The binder covers a surface of a barstar domain-containing protein from Betaproteobacteria where helices meet acidic loops. One helix offers small, largely nonpolar side chains flanked by lysines, while the neighboring loops expose carboxylates and backbone groups available for hydrogen bonding.

The target sequence is: MALGALEAILEDGRGGVWFVPAASPAAVKTVAKGAGFAYFHIEGKNIGRKEQFLNAAATAMRFPGHFGHNWDALEECLTDMDGIEGDGYVIYYDHIDGLMTAHPDQFETLVEICRDAVASWKEEGTAMVVLFSGSKAPKGVSKLKEKAED

The starting design, an 84-residue minibinder with three helices, is: SREALEAFLARARARLEDFVEFVVEALEAVREEGMDPAFVARYIAGGAQNFIFDLEDDLADYLNGNPFPSPESRRARRRRRRAQ

Predicted starting complex, target first:
Amino acid sequence: MALGALEAILEDGRGGVWFVPAASPAAVKTVAKGAGFAYFHIEGKNIGRKEQFLNAAATAMRFPGHFGHNWDALEECLTDMDGIEGDGYVIYYDHIDGLMTAHPDQFETLVEICRDAVASWKEEGTAMVVLFSGSKAPKGVSKLKEKAED
Amino acid sequence: SREALEAFLARARARLEDFVEFVVEALEAVREEGMDPAFVARYIAGGAQNFIFDLEDDLADYLNGNPFPSPESRRARRRRRRAQ
């Protein structure tokens, strides 16, 4: 279902920010790594505020020790992934409901940062794919739809 | 040089370890998540191809005296190779 659509966008080299039906991190990782993409999982179960998200992201993507824990620093790290090999990047943030419900404005900021990072990588010819899952799609984030089969 | 050869071998070992880990996790997706074994087999085959391409690129870079190339240049080379 959504995993087939993920496979298609990775093969096409399309970056973007999407909402997906809940899928296990292992399944998403399998598709991403099979396509040659680097994969990062941000587990959202215990994330209800900005600092918790930034800590989780820093851990998952192994941001450098001088990472300033703020939105600007996050954007800088997402647009500078030195030393990480792959045809592109897949970032999967599941269980988004805690942060999105408690701090919707902060989540909106996160979405815009992700979009800016995706656009930055597209200019360099590299796909960055950011996937969210949870009870409800974030404002302004399209659902990843099953590609029509031939 | 000895240092460059040792770096190549260390990178090759790390790539093999990463690939083995990937295979294990992919098989867990079949067992734990009910993924179609045929789909998983295809993704494992893709991973194996990626492993071979990376190893070939490492060897070429070592032979050309550039044992630590940028990931960006690697991505471009892999894309061209896959398009063939």
């Amino acid at each position: 279902m959504a995993l087939g659509a993920l496979e298609a966008i990775l093969e096409d080299g399309r970056g973007g920010v999407w909402f997906v039906p809940a899928a296990s991190p292992a399944a998403v990782k399998t598709v991403a790594k099979g396509a040659g993409f680097a994969y990062f999982h941000i587990e959202g179960k215990n994330i209800g505020r900005k600092e918790q998200f930034l800590n989780a992201a820093a851990t998952a993507m192994r941001f450098p020790g001088h990472f300033g824990h703020n939105w600007d620093a996050l954007e800088e790290c997402l647009t500078d992934m030195d030393g990480i090999e792959g045809d592109g990047y897949v970032i999967y943030y599941d269980h988004i409901d805690g942060l999105m419900t408690a701090h919707p404005d902060q989540f909106e900021t996160l979405v815009e940062i992700c979009r800016d990072a995706v656009a930055s990588w597209k200019e360099e010819g590299t796909a960055m794919v950011v996937l969210f899952s949870g009870s409800k799609a974030p404002k302004g984030v399209s659902k990843l739809k099953e590609k029509a089969e031939d | 040089s000895r240092e460059a050869l040792e770096a190549f071998l260390a990178r090759a070992r790390a790539r093999l370890e990463d690939f083995v880990e990937f295979v294990v996790e992919a098989l867990e997706a079949v067992r734990e998540e009910g993924m179609d074994p045929a789909f998983v087999a295809r993704y494992i085959a893709g991973g194996a191809q990626n492993f071979i391409f990376d190893l070939e690129d490492d060897l070429a870079d070592y032979l050309n005296g550039n044992p630590f190339p940028s990931p960006e240049s690697r991505r471009a080379r892999r894309r061209r190779r896959r398009a063939q």

All structures and binding effects here are computed estimates that only experiments could confirm. Each design is made from the running best, initially the starting design, and its substitutions are carried forward only if it is predicted to bind better. Substitutions always refer to the binder.

The first design combines p.Glu25Arg in helix 1 with p.Arg42Leu in helix 2. Glu25 forms a salt bridge with target Lys29, and Arg42 forms one with target Glu7. In the prediction, this variant looks like a worse binder than the running best. It cannot be placed reliably on the target. Reversing one charge and removing another plausibly spoils both pairings, though their separate costs are unknown.

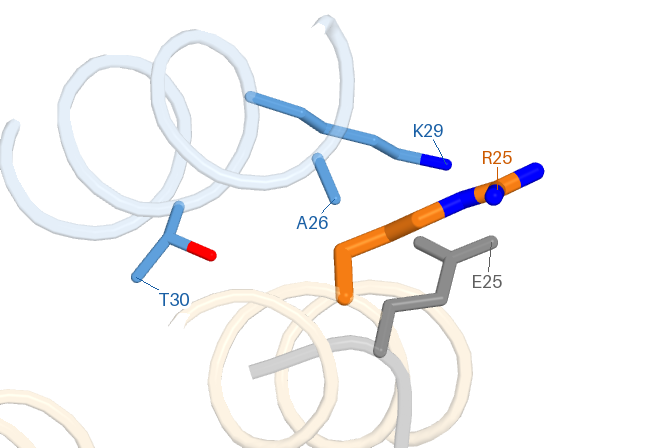
p.Glu25Arg, overlaid on the earlier design's pose, with the old side chain in gray, the new one in orange and target Ala26, Lys29 and Thr30 in blue. Each close-up shows one of several predicted models, with close polar atoms joined by dashes; the description keeps to bonds found in a majority of the models.

Next, p.Phe22His replaces a helix 1 ring that rests against target Thr30 and Lys33. The computed verdict is that this is probably a worse binder. Its position on the target is uncertain. Histidine is smaller and more polar, and may be a poorer partner for the threonine methyl group and the hydrocarbon stem of the lysine.

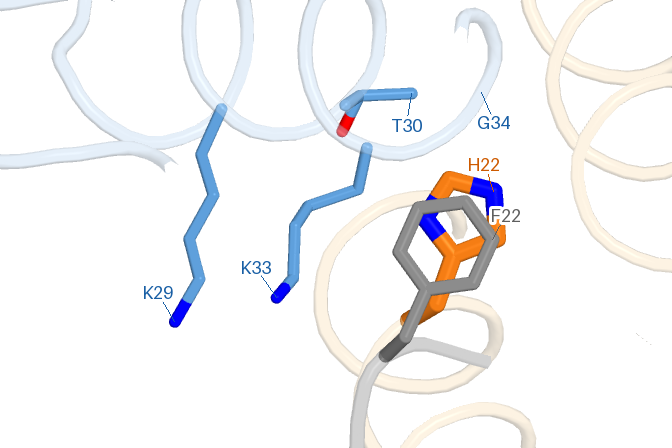
p.Phe22His beside target Lys29, Thr30, Lys33 and Gly34.

In helix 3, p.Arg79Tyr changes a residue that hydrogen-bonds to the backbone of target Gly125. The substitution is predicted to leave the binder about as potent as the running best, which stays in place. The binder sits differently, and Tyr79 finds no lasting partner. The original bond may be dispensable, although the altered pose clouds the comparison.

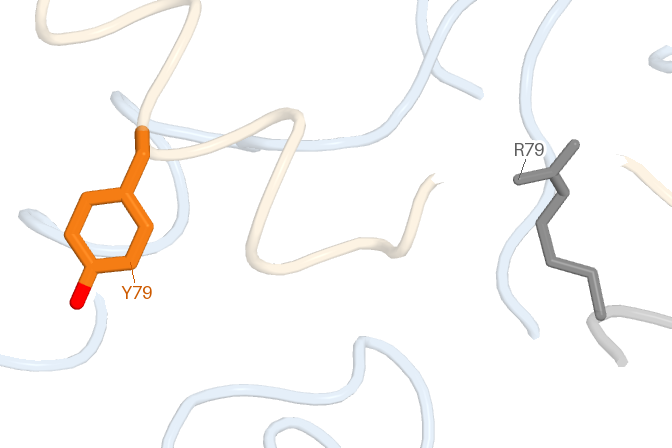
p.Arg79Tyr, with the old binder overlaid on the new pose and no target residue near enough to draw.

Another design pairs p.Phe22Trp with p.Arg78Met. Phe22 lies against target Thr30 and Lys33, while Arg78, in helix 3, forms a salt bridge with target Asp87. The modelled variant looks like a worse binder than the running best. No dependable binding arrangement emerges. Tryptophan may be too bulky and methionine cannot pair with a carboxylate, so either could be responsible.

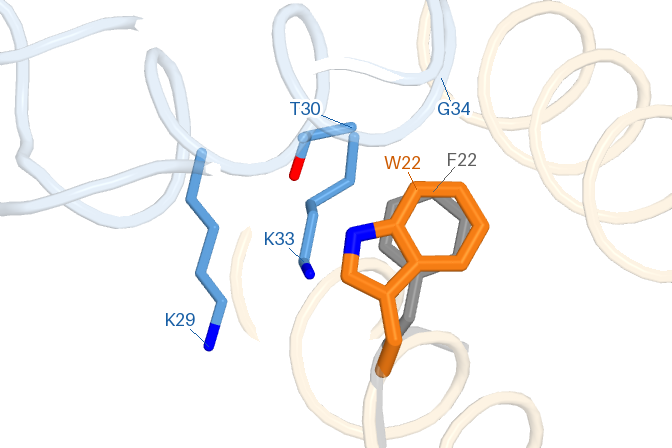
p.Phe22Trp near target Lys29, Thr30, Lys33 and Gly34.

With p.Arg82Trp, helix 3 gives up an arginine that hydrogen-bonds to the backbone of target Ala35 and forms a salt bridge with target Asp87. The prediction marks it as probably a worse binder. The model cannot settle on a placement. A rigid, neutral ring seems a poor stand-in for a flexible, charged group that reaches both backbone and carboxylate.

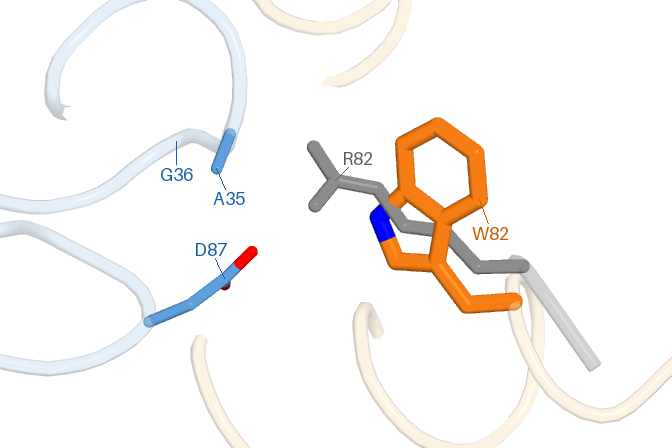
p.Arg82Trp with target Ala35, Gly36 and Asp87.

In the loop after helix 1, p.Met35Leu alters a residue touching target Ala27. By the computed estimate, it may render the binder more potent, and this design becomes the running best. Leu35 keeps the Ala27 contact. In helix 3, Pro71 now meets target Asp82, Arg74 meets target Glu85, and Arg79 bonds to the backbone of target Glu124, while Arg75 loses a hydrogen bond to target Tyr89. The less flexible leucine may seat the binder better, but its own contact does not explain the gain.

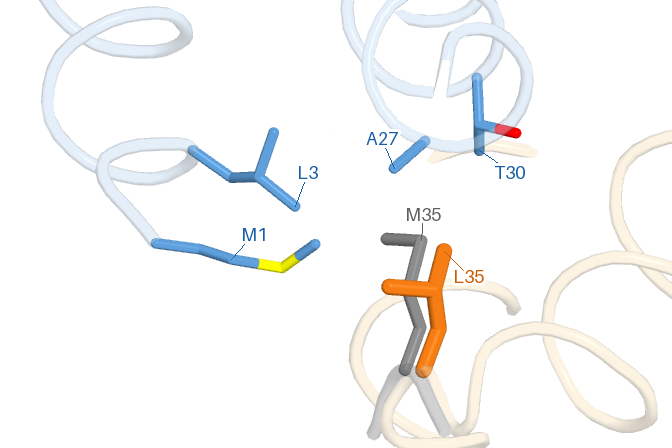
p.Met35Leu among target Met1, Leu3, Ala27 and Thr30.

The substitution p.Arg74Ile removes a helix 3 arginine that lies along target Glu85 and pairs with its charge. This variant looks like a worse binder in the prediction. Ile74 still touches Glu85, but the salt bridge is gone, nearby contacts shift, and binder Glu72 approaches the like-charged target Glu124. Touching this glutamate is apparently less useful than complementing its charge.

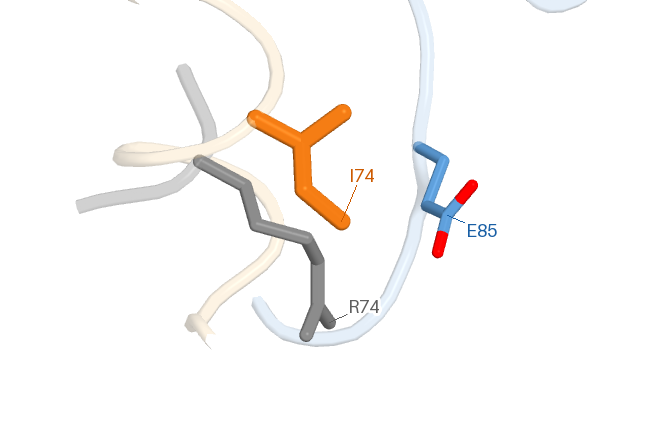
p.Arg74Ile next to target Glu85.

Back in helix 1, p.Phe22Met exchanges the ring against target Thr30 and Lys33 for a flexible chain. The computed assessment is a binder that is probably much worse. It has no reliable docking position. Since methionine is also nonpolar, hydrophobicity alone seems insufficient, and the flat shape of phenylalanine likely matters.

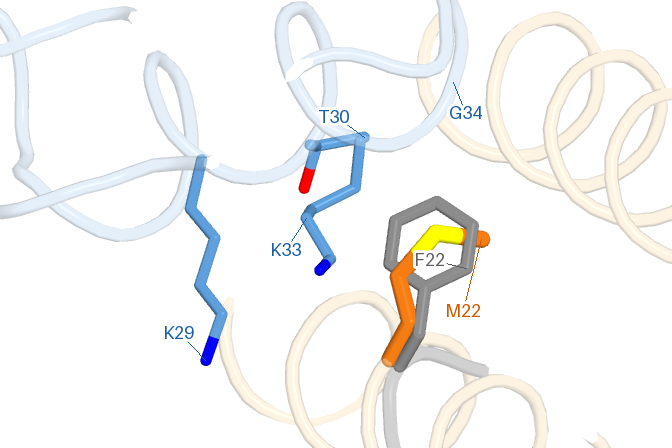
p.Phe22Met beside target Lys29, Thr30, Lys33 and Gly34.

One turn along, p.Ala26Tyr enlarges a binder residue that just grazes target Thr30. It is predicted to make the binder far less potent than the running best. The model offers no trustworthy complex. A light contact need not mean spare room, and tyrosine probably collides with the target helix.

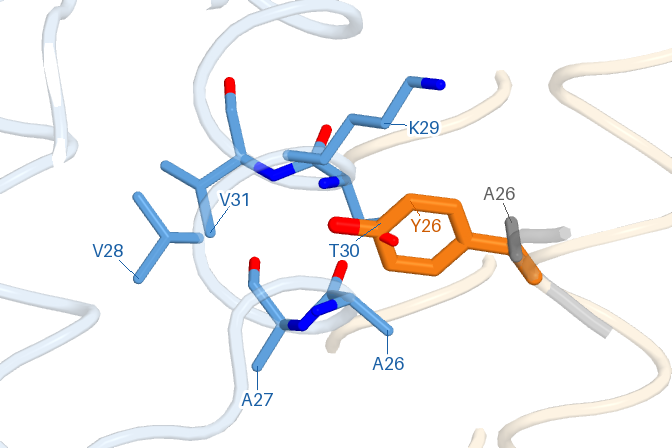
p.Ala26Tyr, overlaid on the earlier design's pose, facing the target stretch from Ala26 to Val31.

Then comes p.Arg82Tyr. In the running best, Arg82 hydrogen-bonds to the backbone of target Leu10 and Glu11 and lies against target Asp87 in a salt bridge. The modelled variant looks like a far worse binder. Its placement is unresolved. Tyrosine can donate a hydrogen bond, but presumably cannot replace arginine's combination of multiple donors and positive charge.

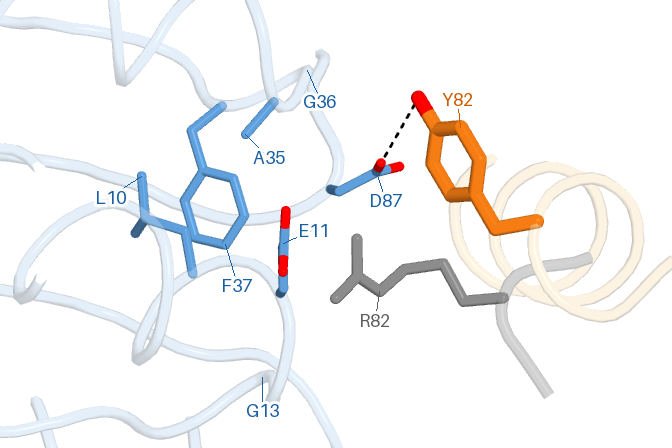
p.Arg82Tyr near target Leu10, Glu11, Ala35 and Asp87.

The following design joins p.Glu25Pro to p.Arg82His. Glu25 pairs with target Lys29, and Arg82 links target Asp87 with the backbone of Leu10 and Glu11. The prediction labels this probably a much worse binder. No convincing pose is found. Proline removes a charge and may distort helix 1, while histidine is short and mostly neutral; both could contribute.

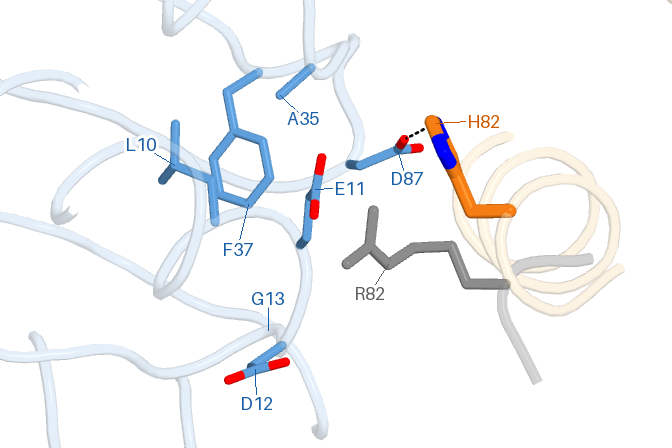
p.Arg82His near target Leu10, Glu11, Ala35 and Asp87.

With p.Arg78Pro, the change falls on a residue that lies across target Gly86 and Asp87 and forms a salt bridge with the latter. The computed effect is a far less potent binder. Where it would sit is unclear. Proline loses the charge and lacks the backbone hydrogen that a helix needs, so the damage may extend to neighboring arginines.

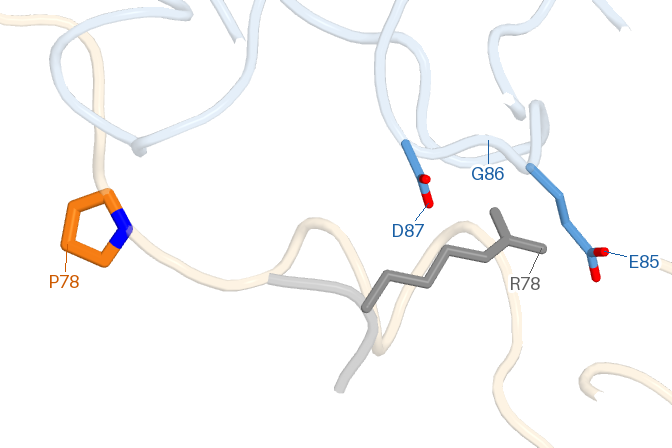
p.Arg78Pro, overlaid on the earlier design's pose, beside target Glu85, Gly86 and Asp87.

In helix 2, p.Asn50Phe replaces a side chain that hydrogen-bonds to the backbone of target Lys33 and Gly34. The variant looks like a better binder in the prediction and becomes the running best. Phe50 rests on target Ala35, Gly36 and Asp87, and binder Arg79 gains contact with target Glu124. Alanine and glycine leave an open surface for a ring, and covering it may be worth more than hydrogen bonds that compete with water.

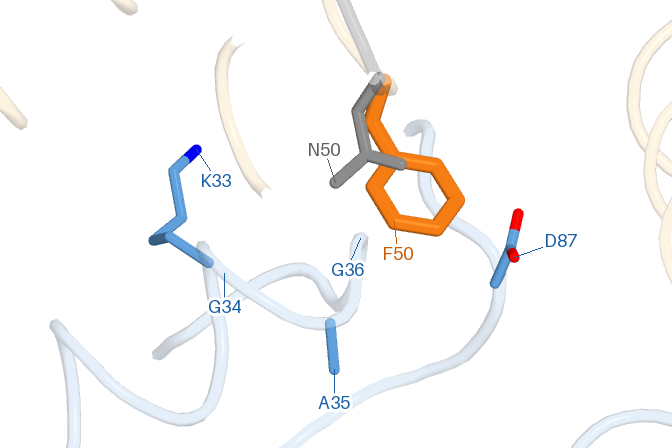
p.Asn50Phe with target Lys33, Gly34, Ala35, Gly36 and Asp87.

Also in helix 2, p.Phe39Leu arrives together with p.Ala60Glu. Phe39 touches target Leu3 and Val31, whereas Ala60 has no regular partner on the target. The computed verdict is probably a better binder, and both substitutions are carried forward. Neither new side chain makes a persistent target contact. Binder Arg78 gains a hydrogen bond to the backbone of target Gly36, but Arg75 loses salt bridges to target Asp82 and Glu124, and Arg79 rests less on Glu124. These contacts do not explain the improvement, and neither substitution can be credited alone.

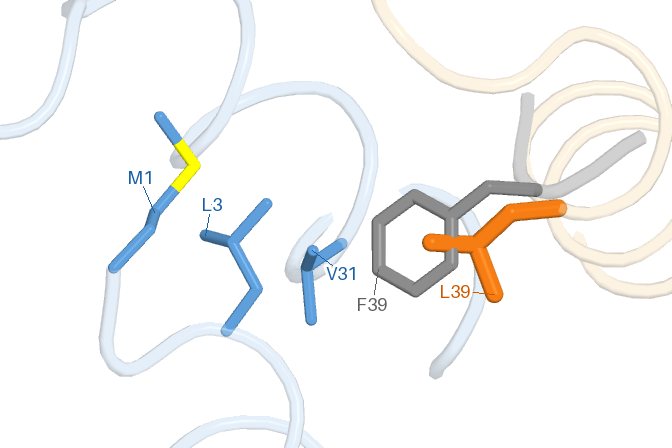
p.Phe39Leu near target Met1, Leu3 and Val31.

The next design carries p.Glu25Asp and p.Arg82Ile. Glu25 pairs with target Lys29, while Arg82 pairs with target Asp87 and bonds to the backbone of target Leu10. Together they are predicted to render the binder less potent than the running best. Asp25 preserves its salt bridge, but Ile82 only brushes Asp87, and other helix 3 contacts rearrange. Losing the arginine is the likelier cause, in line with the other changes at 82, although this design does not isolate it.

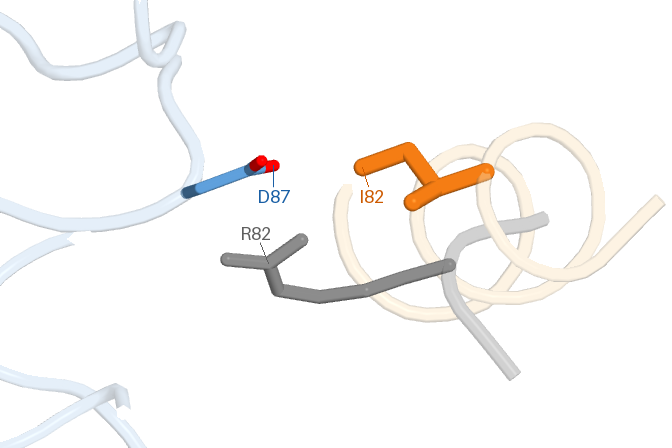
p.Arg82Ile beside target Asp87, with the old binder overlaid on the new pose.

The substitution p.Arg74Glu reverses the charge of the residue that leans on target Glu85 in a salt bridge. The modelled variant looks like a far worse binder. It cannot be positioned with any certainty. Isoleucine merely removed the attraction here, whereas glutamate probably adds repulsion from the acidic loop.

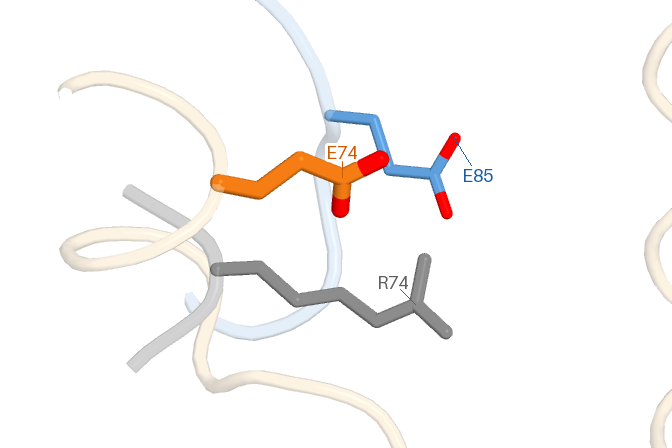
p.Arg74Glu next to target Glu85.

With p.Arg79Lys, the charge is retained at a position that touches target Gly125 and hydrogen-bonds to target Thr126 and the backbone of Glu124. The prediction calls this probably a neutral change, and the running best stands. Lys79 keeps only the Glu124 bond, and binder Arg75 leaves target Trp121. As with tyrosine, shedding contacts at 79 seems to cost little.

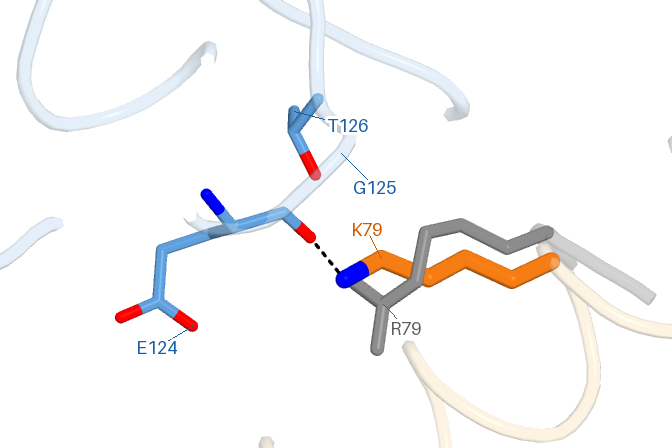
p.Arg79Lys with target Glu124, Gly125 and Thr126.

Another design combines p.Phe22His with p.Glu72Arg. Phe22 rests against target Thr30 and Lys33, and Glu72, in helix 3, makes no consistent target contact. The pair is predicted to make the binder less potent than the running best. His22 retains the same neighbors and Arg72 forms salt bridges with target Asp82 and Glu124, but binder Arg75 slips from target Trp121 and Arg78 from target Gly36 and Gly86. Histidine's earlier showing makes it a suspect, while the effect of Arg72 alone remains unknown.

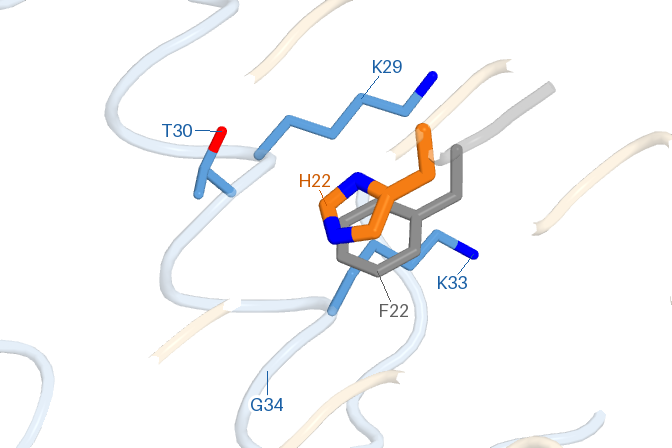
p.Phe22His near target Lys29, Thr30, Lys33 and Gly34.

In helix 2, p.Tyr43Ala trims a side chain that hydrogen-bonds to target Glu7 and lies against Glu7, Thr30 and Val31. The variant looks like a better binder in the prediction and becomes the running best. Ala43 touches only Thr30, but binder Leu35 now reaches target Thr30, Leu39 reaches target Val31, and Arg82 rests on target Asp87. Binder Arg78 loses its bond to target Gly36. Removing the ring may let the neighboring leucines settle closer to the target helix.

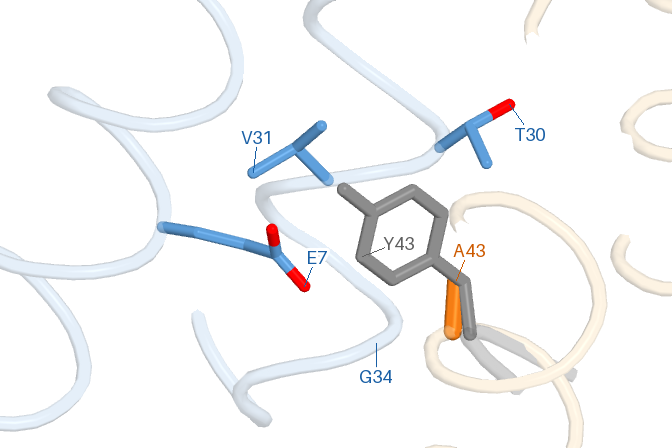
p.Tyr43Ala among target Glu7, Thr30, Val31 and Gly34.

This design is the best overall, carrying p.Met35Leu, p.Phe39Leu, p.Tyr43Ala, p.Asn50Phe and p.Ala60Glu. It is predicted to bind far better than the starting design, with a confidently modelled interface.

Its sequence is: SREALEAFLARARARLEDFVEFVVEALEAVREEGLDPALVARAIAGGAQFFIFDLEDDLEDYLNGNPFPSPESRRARRRRRRAQ

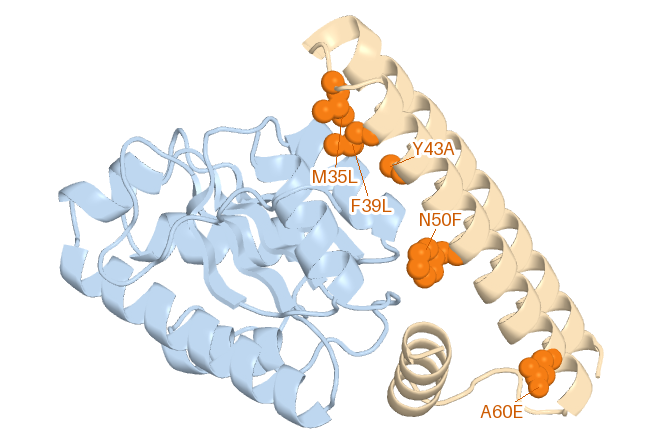
The whole final complex, with the target in pale blue, the binder in pale orange and side chains that differ from the start as orange spheres.

For this target, the predictions favor a close, largely nonpolar fit around Ala27, Thr30 and Val31. On the binder, that means phenylalanine at 22, small residues at 26 and 43, and leucine at 35, with another phenylalanine at 50 covering target Ala35 and Gly36. Leu39 and Glu60 are supported only as a pair.

Against the acidic loop, the predictions favor positive charge, with binder Arg74 facing target Glu85, and Arg78 and Arg82 facing target Asp87. Arg82 also bonds to the target backbone, and every design replacing it fares worse, while position 79 is more forgiving. The salt bridges from binder Glu25 to target Lys29 and from binder Arg42 to target Glu7 appear worth keeping, though neither is tested alone. The modelled results argue against bulk at 26, other side chains at 22, prolines within the contacting helices, and neutral or acidic residues at 74, 78 and 82.